Target, a thioredoxin from Halobacteria: MAATDHDRIVHVDDDSYETAVGDGLVLLDFWAEWCGPCTALGPVVEEHPRLTVAKIDADENEATMEEFGVRSIPTMILFERGEPVEVFAGKVAYPKLERAIEKHA

Starting binder, a helical miniprotein of 91 residues: SISRRELVRRIKRRLRELSSADAILAFFGWALRRFIEELSEEDMEELLVEALAQAFRQGEATEEWARRFIEVFRRAIERRRRALRRRRASR

This is the structural model for those sequences.
């Protein structure tokens, strides 16, 4: 699958994720190709112009998984100015995700 | 700049404000990595105890959760010790 066309959804790895989450409001999305319950994030990005999504492949980036103690997919970590402020482990409904984003926007 | 004691107090306050064991774990791992040069090993032990207490308050008092926190702690300690050994080797 090609990279997303949305300019605020980016792909990161163990070496680049820190820069990507370091400024503003960023949702670090731990995904995998086999993940049926992973959340589609296009609508969320469209509703929240200040939000960036950084997608990180859990199968290829074990160091970041281990640093944050992530053991299951889907998991998303919301960063505000480089600091984790919320974690969504498991399938999450859009209203819950959007309320957390609005709280930190 | 803030003192080391104030930094530890701020990290503890943030751990108390988080509302899930997953968020507590992610923030704990982040803090130990982010402040690896500012925190002593004793500070990191103190933060581990606080993080475990807050995670258990969330209603998940399992050995599996404790192992996750301890593993993150262990990685942070090893990273810190490796950095110290590297400095001595470079003289």

The site spans the target's helical residues Y17, E18 and E66 to F68, the loop from G69 to R71, and strand residues including I77, F79 and E83 to V87. Binder helix 2 lies across it, flanked by helices 1 and 4. All structures and binding effects here are computed estimates, untested by experiment.

Mutations are always in the binder. Each design is built on and compared with the reference, the best design so far.

## Design 1

What's the binding verdict on D22->Q?

Prediction: Unfavorable, with weaker binding. In helix 2, glutamine keeps aspartate's contact with target V87 and adds a hydrogen bond to the backbone of target F68. These contacts do not explain the decline, and D22 stays.

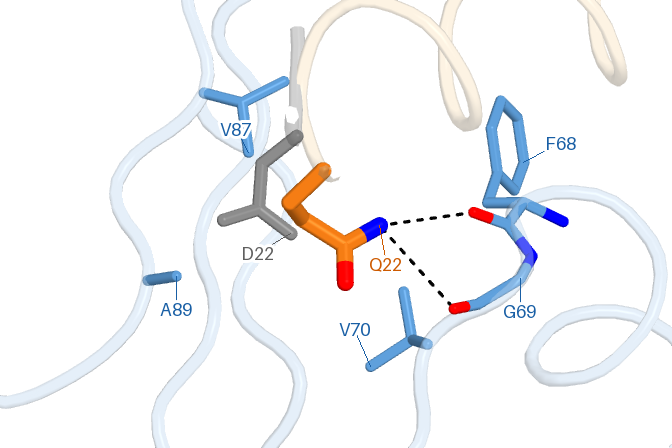
D22->Q near target F68 and V87, with the old side chain gray, the new one orange and target residues blue. These views use one predicted model apiece and draw its polar contacts as dashes; the text counts only contacts that most of the models share.

## Design 2

Does the binder bind the target better with A23->L?

Prediction: Yes, far better. Alanine in helix 2 reaches only target V87, whereas leucine lies along target P84, V85, E86 and V87. Covering this largely nonpolar stretch probably outweighs the loss of binder A26's packing against target F68 and binder E64's salt bridge to target R71. This design becomes the reference.

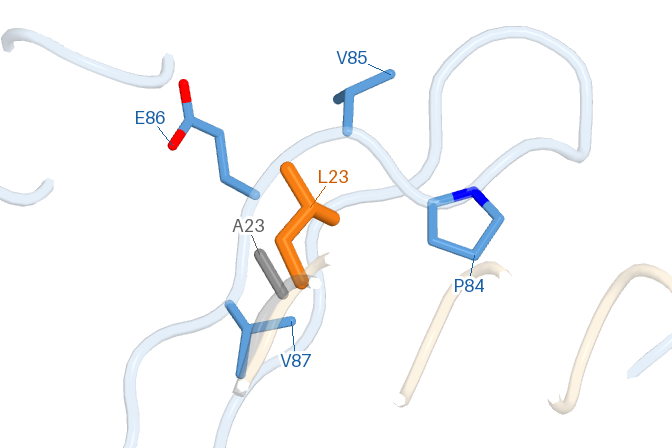
A23->L beside target P84 to V87.

## Design 3

Choose one label for R14->K/L23->K/R33->S/R68->H: beneficial, detrimental, or neutral.

Prediction: Strongly detrimental. K14 in helix 1 preserves the salt bridge to target E83. K23 pairs with target E86 but gives up target P84 and V85. S33 replaces salt bridges to target E18 and E67 with a hydrogen bond to the latter, and H68 in helix 4 loses the hydrogen bond to target G69's backbone. Any of these losses could contribute.

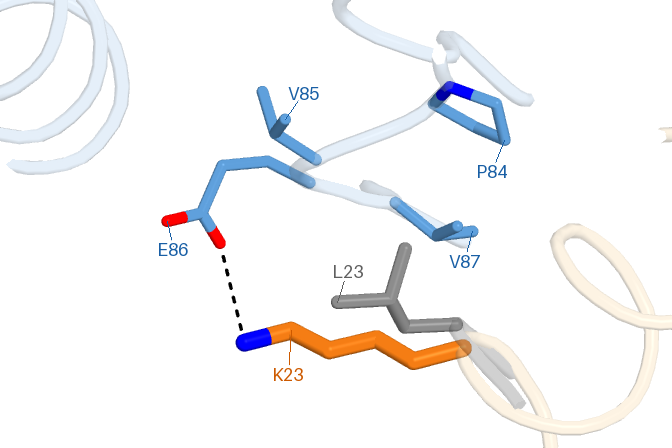
L23->K beside target P84 to V87.

## Design 4

Does A26->E/G29->D/E64->A/R68->W make this a better binder?

Prediction: No, a much worse one. The model cannot place it reliably, so its contacts are unknown. Plausibly, acids at 26 and 29 suit neither the hydrophobic patch around target F68 nor the negative charge of target E67. Tryptophan also removes the arginine that bonds to target G69.

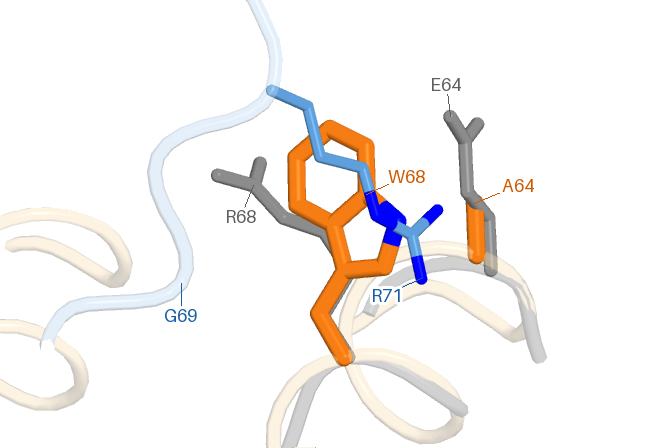
R68->W and E64->A, laid onto the reference pose near target G69 and R71.

## Design 5

What's the binding verdict on R33->P?

Prediction: Unfavorable, with much weaker binding. Proline still touches target E67 but cannot form arginine's salt bridges to target E18 and E67. It also lacks a backbone NH and may distort helix 2, so both charge and shape could matter.

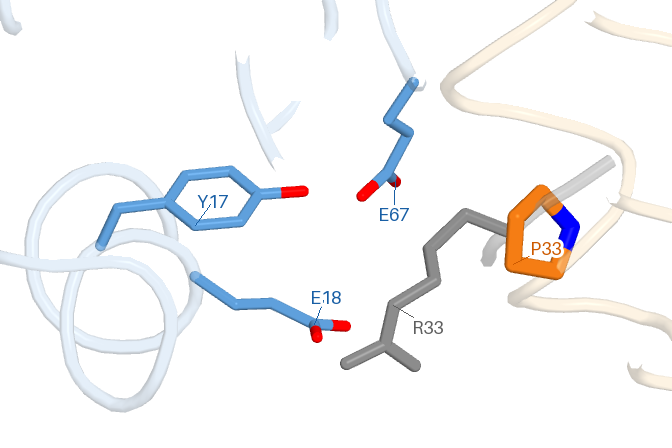
R33->P near target Y17, E18 and E67.

## Design 6

Does the binder bind the target better with A26->I?

Prediction: No, worse. Alanine only grazes target F68, I77, P84 and V87, while isoleucine packs against them all, and binder F27 gains contact with target P84. The chemistry looks suitable, so the contacts leave the result unexplained. Isoleucine may be a little too large here.

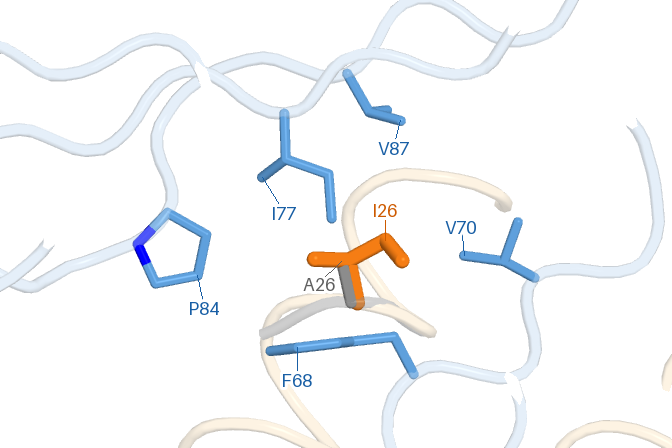
A26->I among target F68, I77, P84 and V87.

## Design 7

Choose one label for E64->L: beneficial, detrimental, or neutral.

Prediction: Neutral. In the reference, this helix 4 glutamate only brushes target R71, and leucine makes no lasting contact. There is apparently little to lose, and the reference keeps E64.

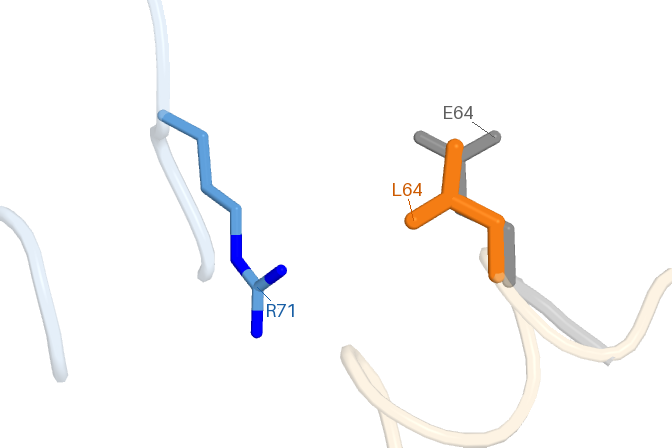
E64->L near target R71.

## Design 8

Does L25->A/G29->V/W30->F/R67->H make this a better binder?

Prediction: No, a far worse one. A25 loses contact with target G69, and H67 loses a faint one with target R71, though V29 now packs against target E67 and F68. F30 still covers target G82 to P84, but without tryptophan's ring NH it cannot hydrogen-bond to the backbone of target G82. That loss is one possible cause among several.

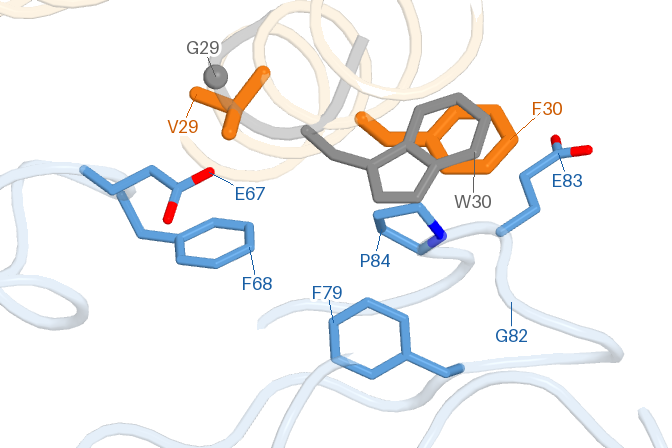
W30->F and G29->V near target E67, F68 and G82 to P84.

## Design 9

What's the binding verdict on I24->R/A26->V/R33->K/R75->V?

Prediction: Favorable, with stronger binding. V26 packs against target F68, I77, P84 and V87, and K33 keeps the salt bridges to target E18 and E67. Position 24 has no steady contact before or after. In helix 4, V75 gives up a salt bridge to target E66, while binder E71 gains one to target R71.

Valine may fit where the longer isoleucine crowds, but no single mutation can be credited. All four carry forward in the new reference.

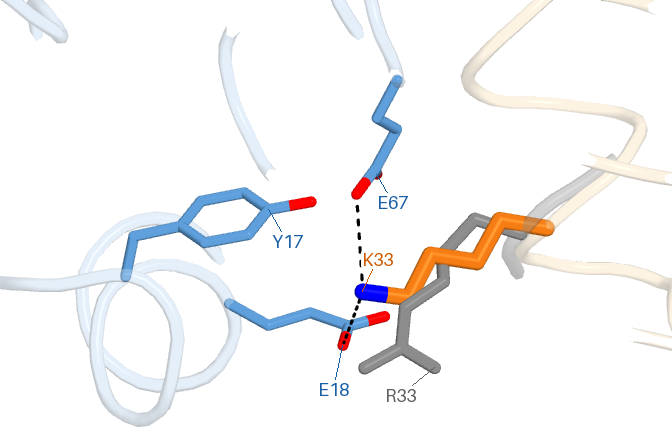
R33->K near target Y17, E18 and E67.

## Design 10

Does the binder bind the target better with L23->F/L25->A/K33->R/E71->F?

Prediction: No, worse. F23 and R33 keep their predecessors' partners. A25 lets go of target G69, and F71 trades the salt bridge to target R71 for packing on target E66. Binder D22 also shifts from target V87 to A89, and binder R14 parts from target E83. The larger ring at 23 might alter how the helix sits, but its effect is not isolated.

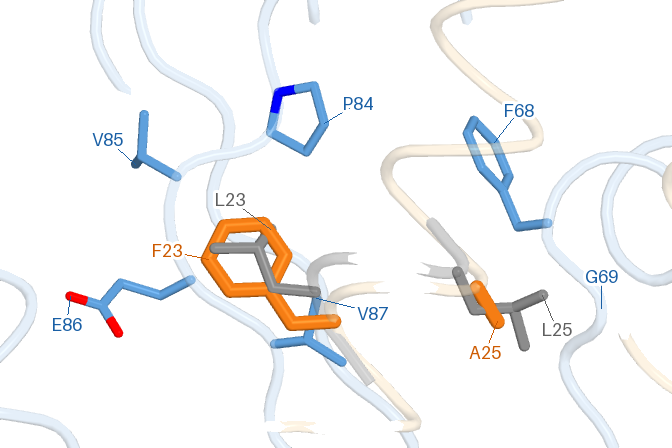
L23->F and L25->A near target F68, G69 and P84 to V87.

## Design 11

Choose one label for A21->G: beneficial, detrimental, or neutral.

Prediction: Neutral. Neither residue, near the start of helix 2, holds a contact with the target. The salt bridges from binder R14 to target E83 and from binder E71 to target R71 both disappear, suggesting that they contribute little. The reference is unchanged.

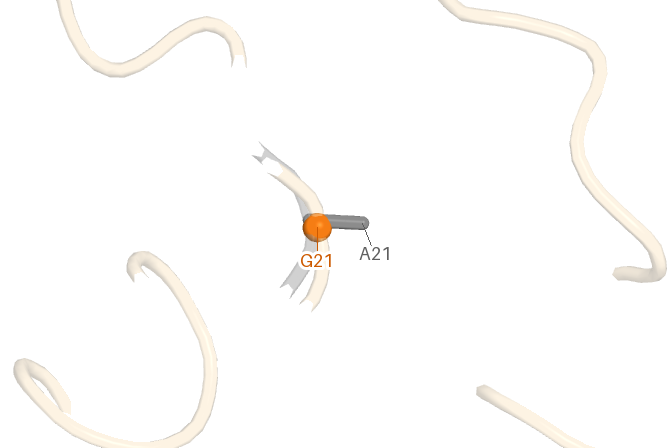
A21->G, with no target residue close enough to draw.

## Design 12

Does V26->Y make this a better binder?

Prediction: No, a much worse one. Tyrosine keeps target F68, I77 and V87, loses target P84, and extends to target V70 and T75. As with isoleucine, reaching more of the target does not help. The bulky ring probably keeps helix 2 from settling comfortably.

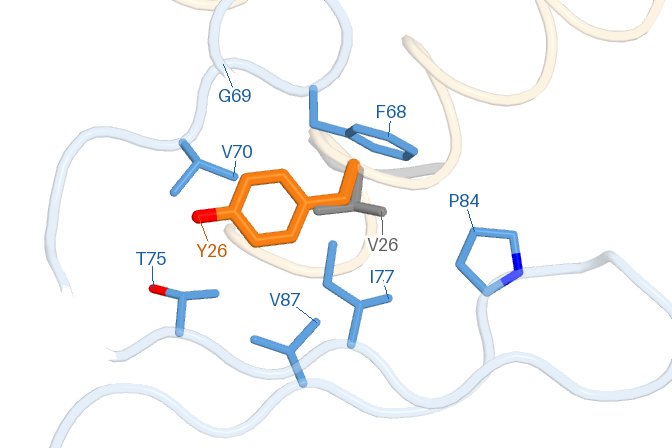
V26->Y among target F68, V70, T75, I77, P84 and V87.

## Design 13

What's the binding verdict on E71->H?

Prediction: Indifferent, with no real change. Histidine drops the salt bridge to target R71 and only skims target E66, while binder K33 gains packing against target E18. The lost ion pair again looks dispensable, but the reference retains E71.

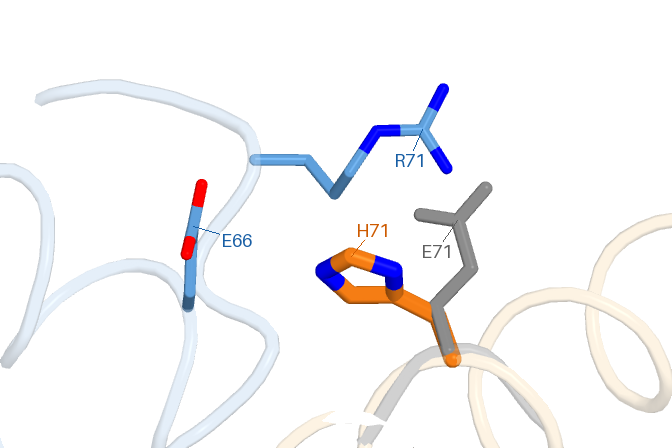
E71->H near target E66 and R71.

## Design 14

Does the binder bind the target better with A66->R?

Prediction: No, about the same. Neither side chain at this helix 4 position engages the target steadily, so the added charge seems to find no partner. A66 stays.

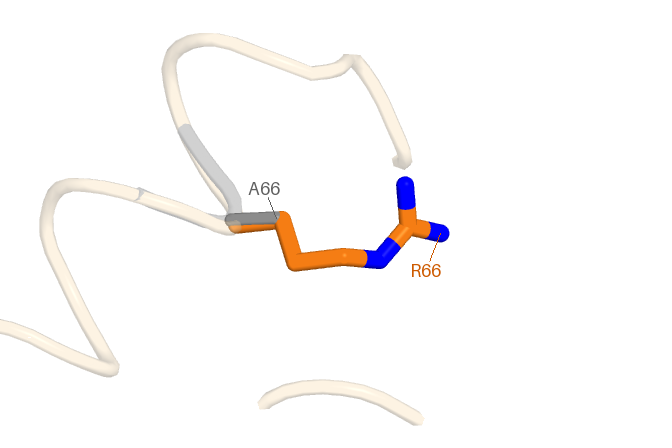
A66->R, with no target residue close enough to draw.

## Design 15

Choose one label for L25->V: beneficial, detrimental, or neutral.

Prediction: Neutral. Leucine rests against target G69, whereas the shorter valine only grazes target F68 and G69. Binder K33 picks up a hydrogen bond to target Y17. Close packing at 25 appears unnecessary, though the reference keeps leucine.

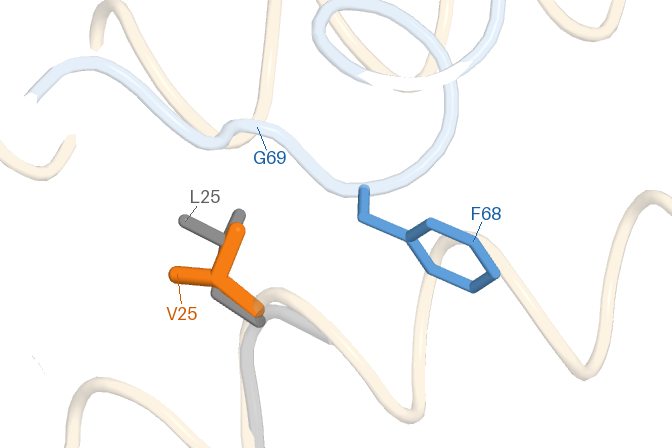
L25->V near target F68 and G69.

## Design 16

Does L25->R/V26->M/R68->V/E71->Q make this a better binder?

Prediction: No, a far worse one. R25 gains a hydrogen bond to target G69's backbone as V68 loses one. The longer M26 misses target P84, and Q71 leaves target R71. Since the salt bridge at 71 is expendable in designs 11 and 13, the changes at 26 and 68 are likelier causes.

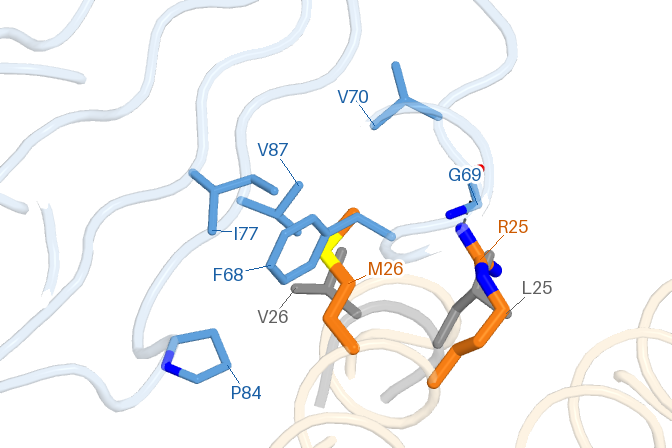
V26->M and L25->R near target F68, G69, I77, P84 and V87.

## Design 17

What's the binding verdict on L23->E/V26->Y/F27->K/W30->V?

Prediction: Unfavorable, with much weaker binding. No dependable pose emerges, so new contacts cannot be read. The mutations remake the hydrophobic face of helix 2, adding charges at 23 and 27 and removing the tryptophan. They also include Y26, which is very costly alone.

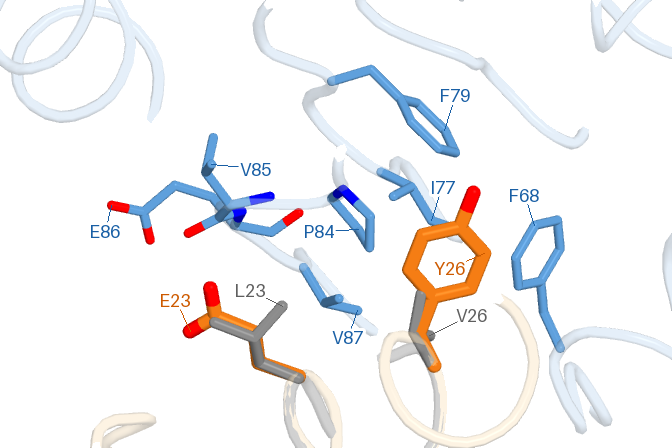
V26->Y and L23->E, laid onto the reference pose near target F68, I77 and P84 to V87.

## Design 18

Does the binder bind the target better with D22->M/W30->L/R67->N/E71->F?

Prediction: No, far worse. M22 stays on target V87, N67 has no stable contact, and F71 moves from target R71 to E66. L30 packs against target E18, F68, F79 and P84 but loses the hydrogen bond to target G82's backbone. Binder R34 now bonds to that backbone, without rescuing the design. Tryptophan's loss is a plausible but unisolated cause.

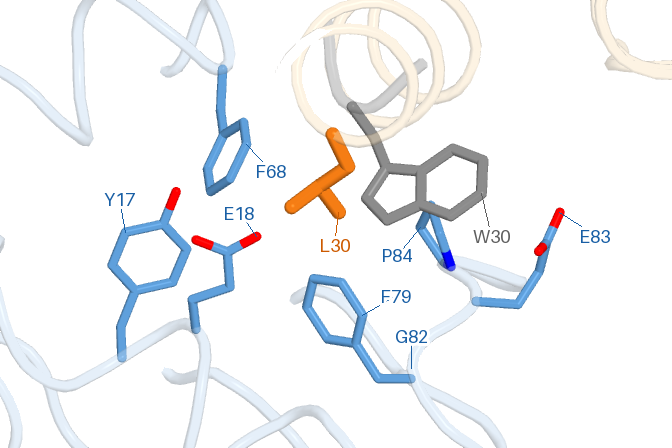
W30->L near target E18, F68, F79, G82 and P84.

## The final design

Design 9 is the best overall, carrying A23->L/I24->R/A26->V/R33->K/R75->V. It has a confidently modeled interface and is predicted to bind far better than the starting binder.

Final sequence: SISRRELVRRIKRRLRELSSADLRLVFFGWALKRFIEELSEEDMEELLVEALAQAFRQGEATEEWARRFIEVFRVAIERRRRALRRRRASR

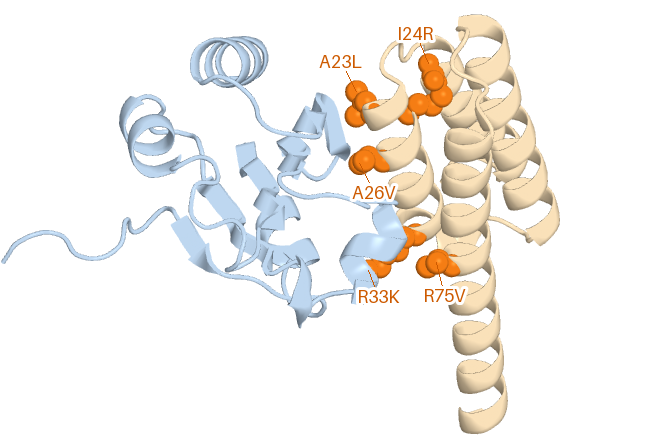
The final complex, with the target pale blue, the binder pale orange and side chains that differ from the start as orange spheres.

The predictions favor an interface carried by helix 2. The clearest gain is leucine at binder position 23, covering target P84 to V87. Position 26 seems to need a small hydrophobic side chain against target F68, I77, P84 and V87: valine appears in the best design, while isoleucine and especially tyrosine do worse.

Around this core, they favor lysine or arginine at 33, facing target E18 and E67, and aspartate over glutamine at 22. W30 and R68, which hydrogen-bond to the backbones of target G82 and G69, look worth keeping, although they are only ever replaced alongside other mutations. Binder positions 21, 25, 64, 66 and 71 tolerate the single substitutions tried.

The predictions argue against bulk at 26, proline at 33 and, less directly, charges at 23 or 26.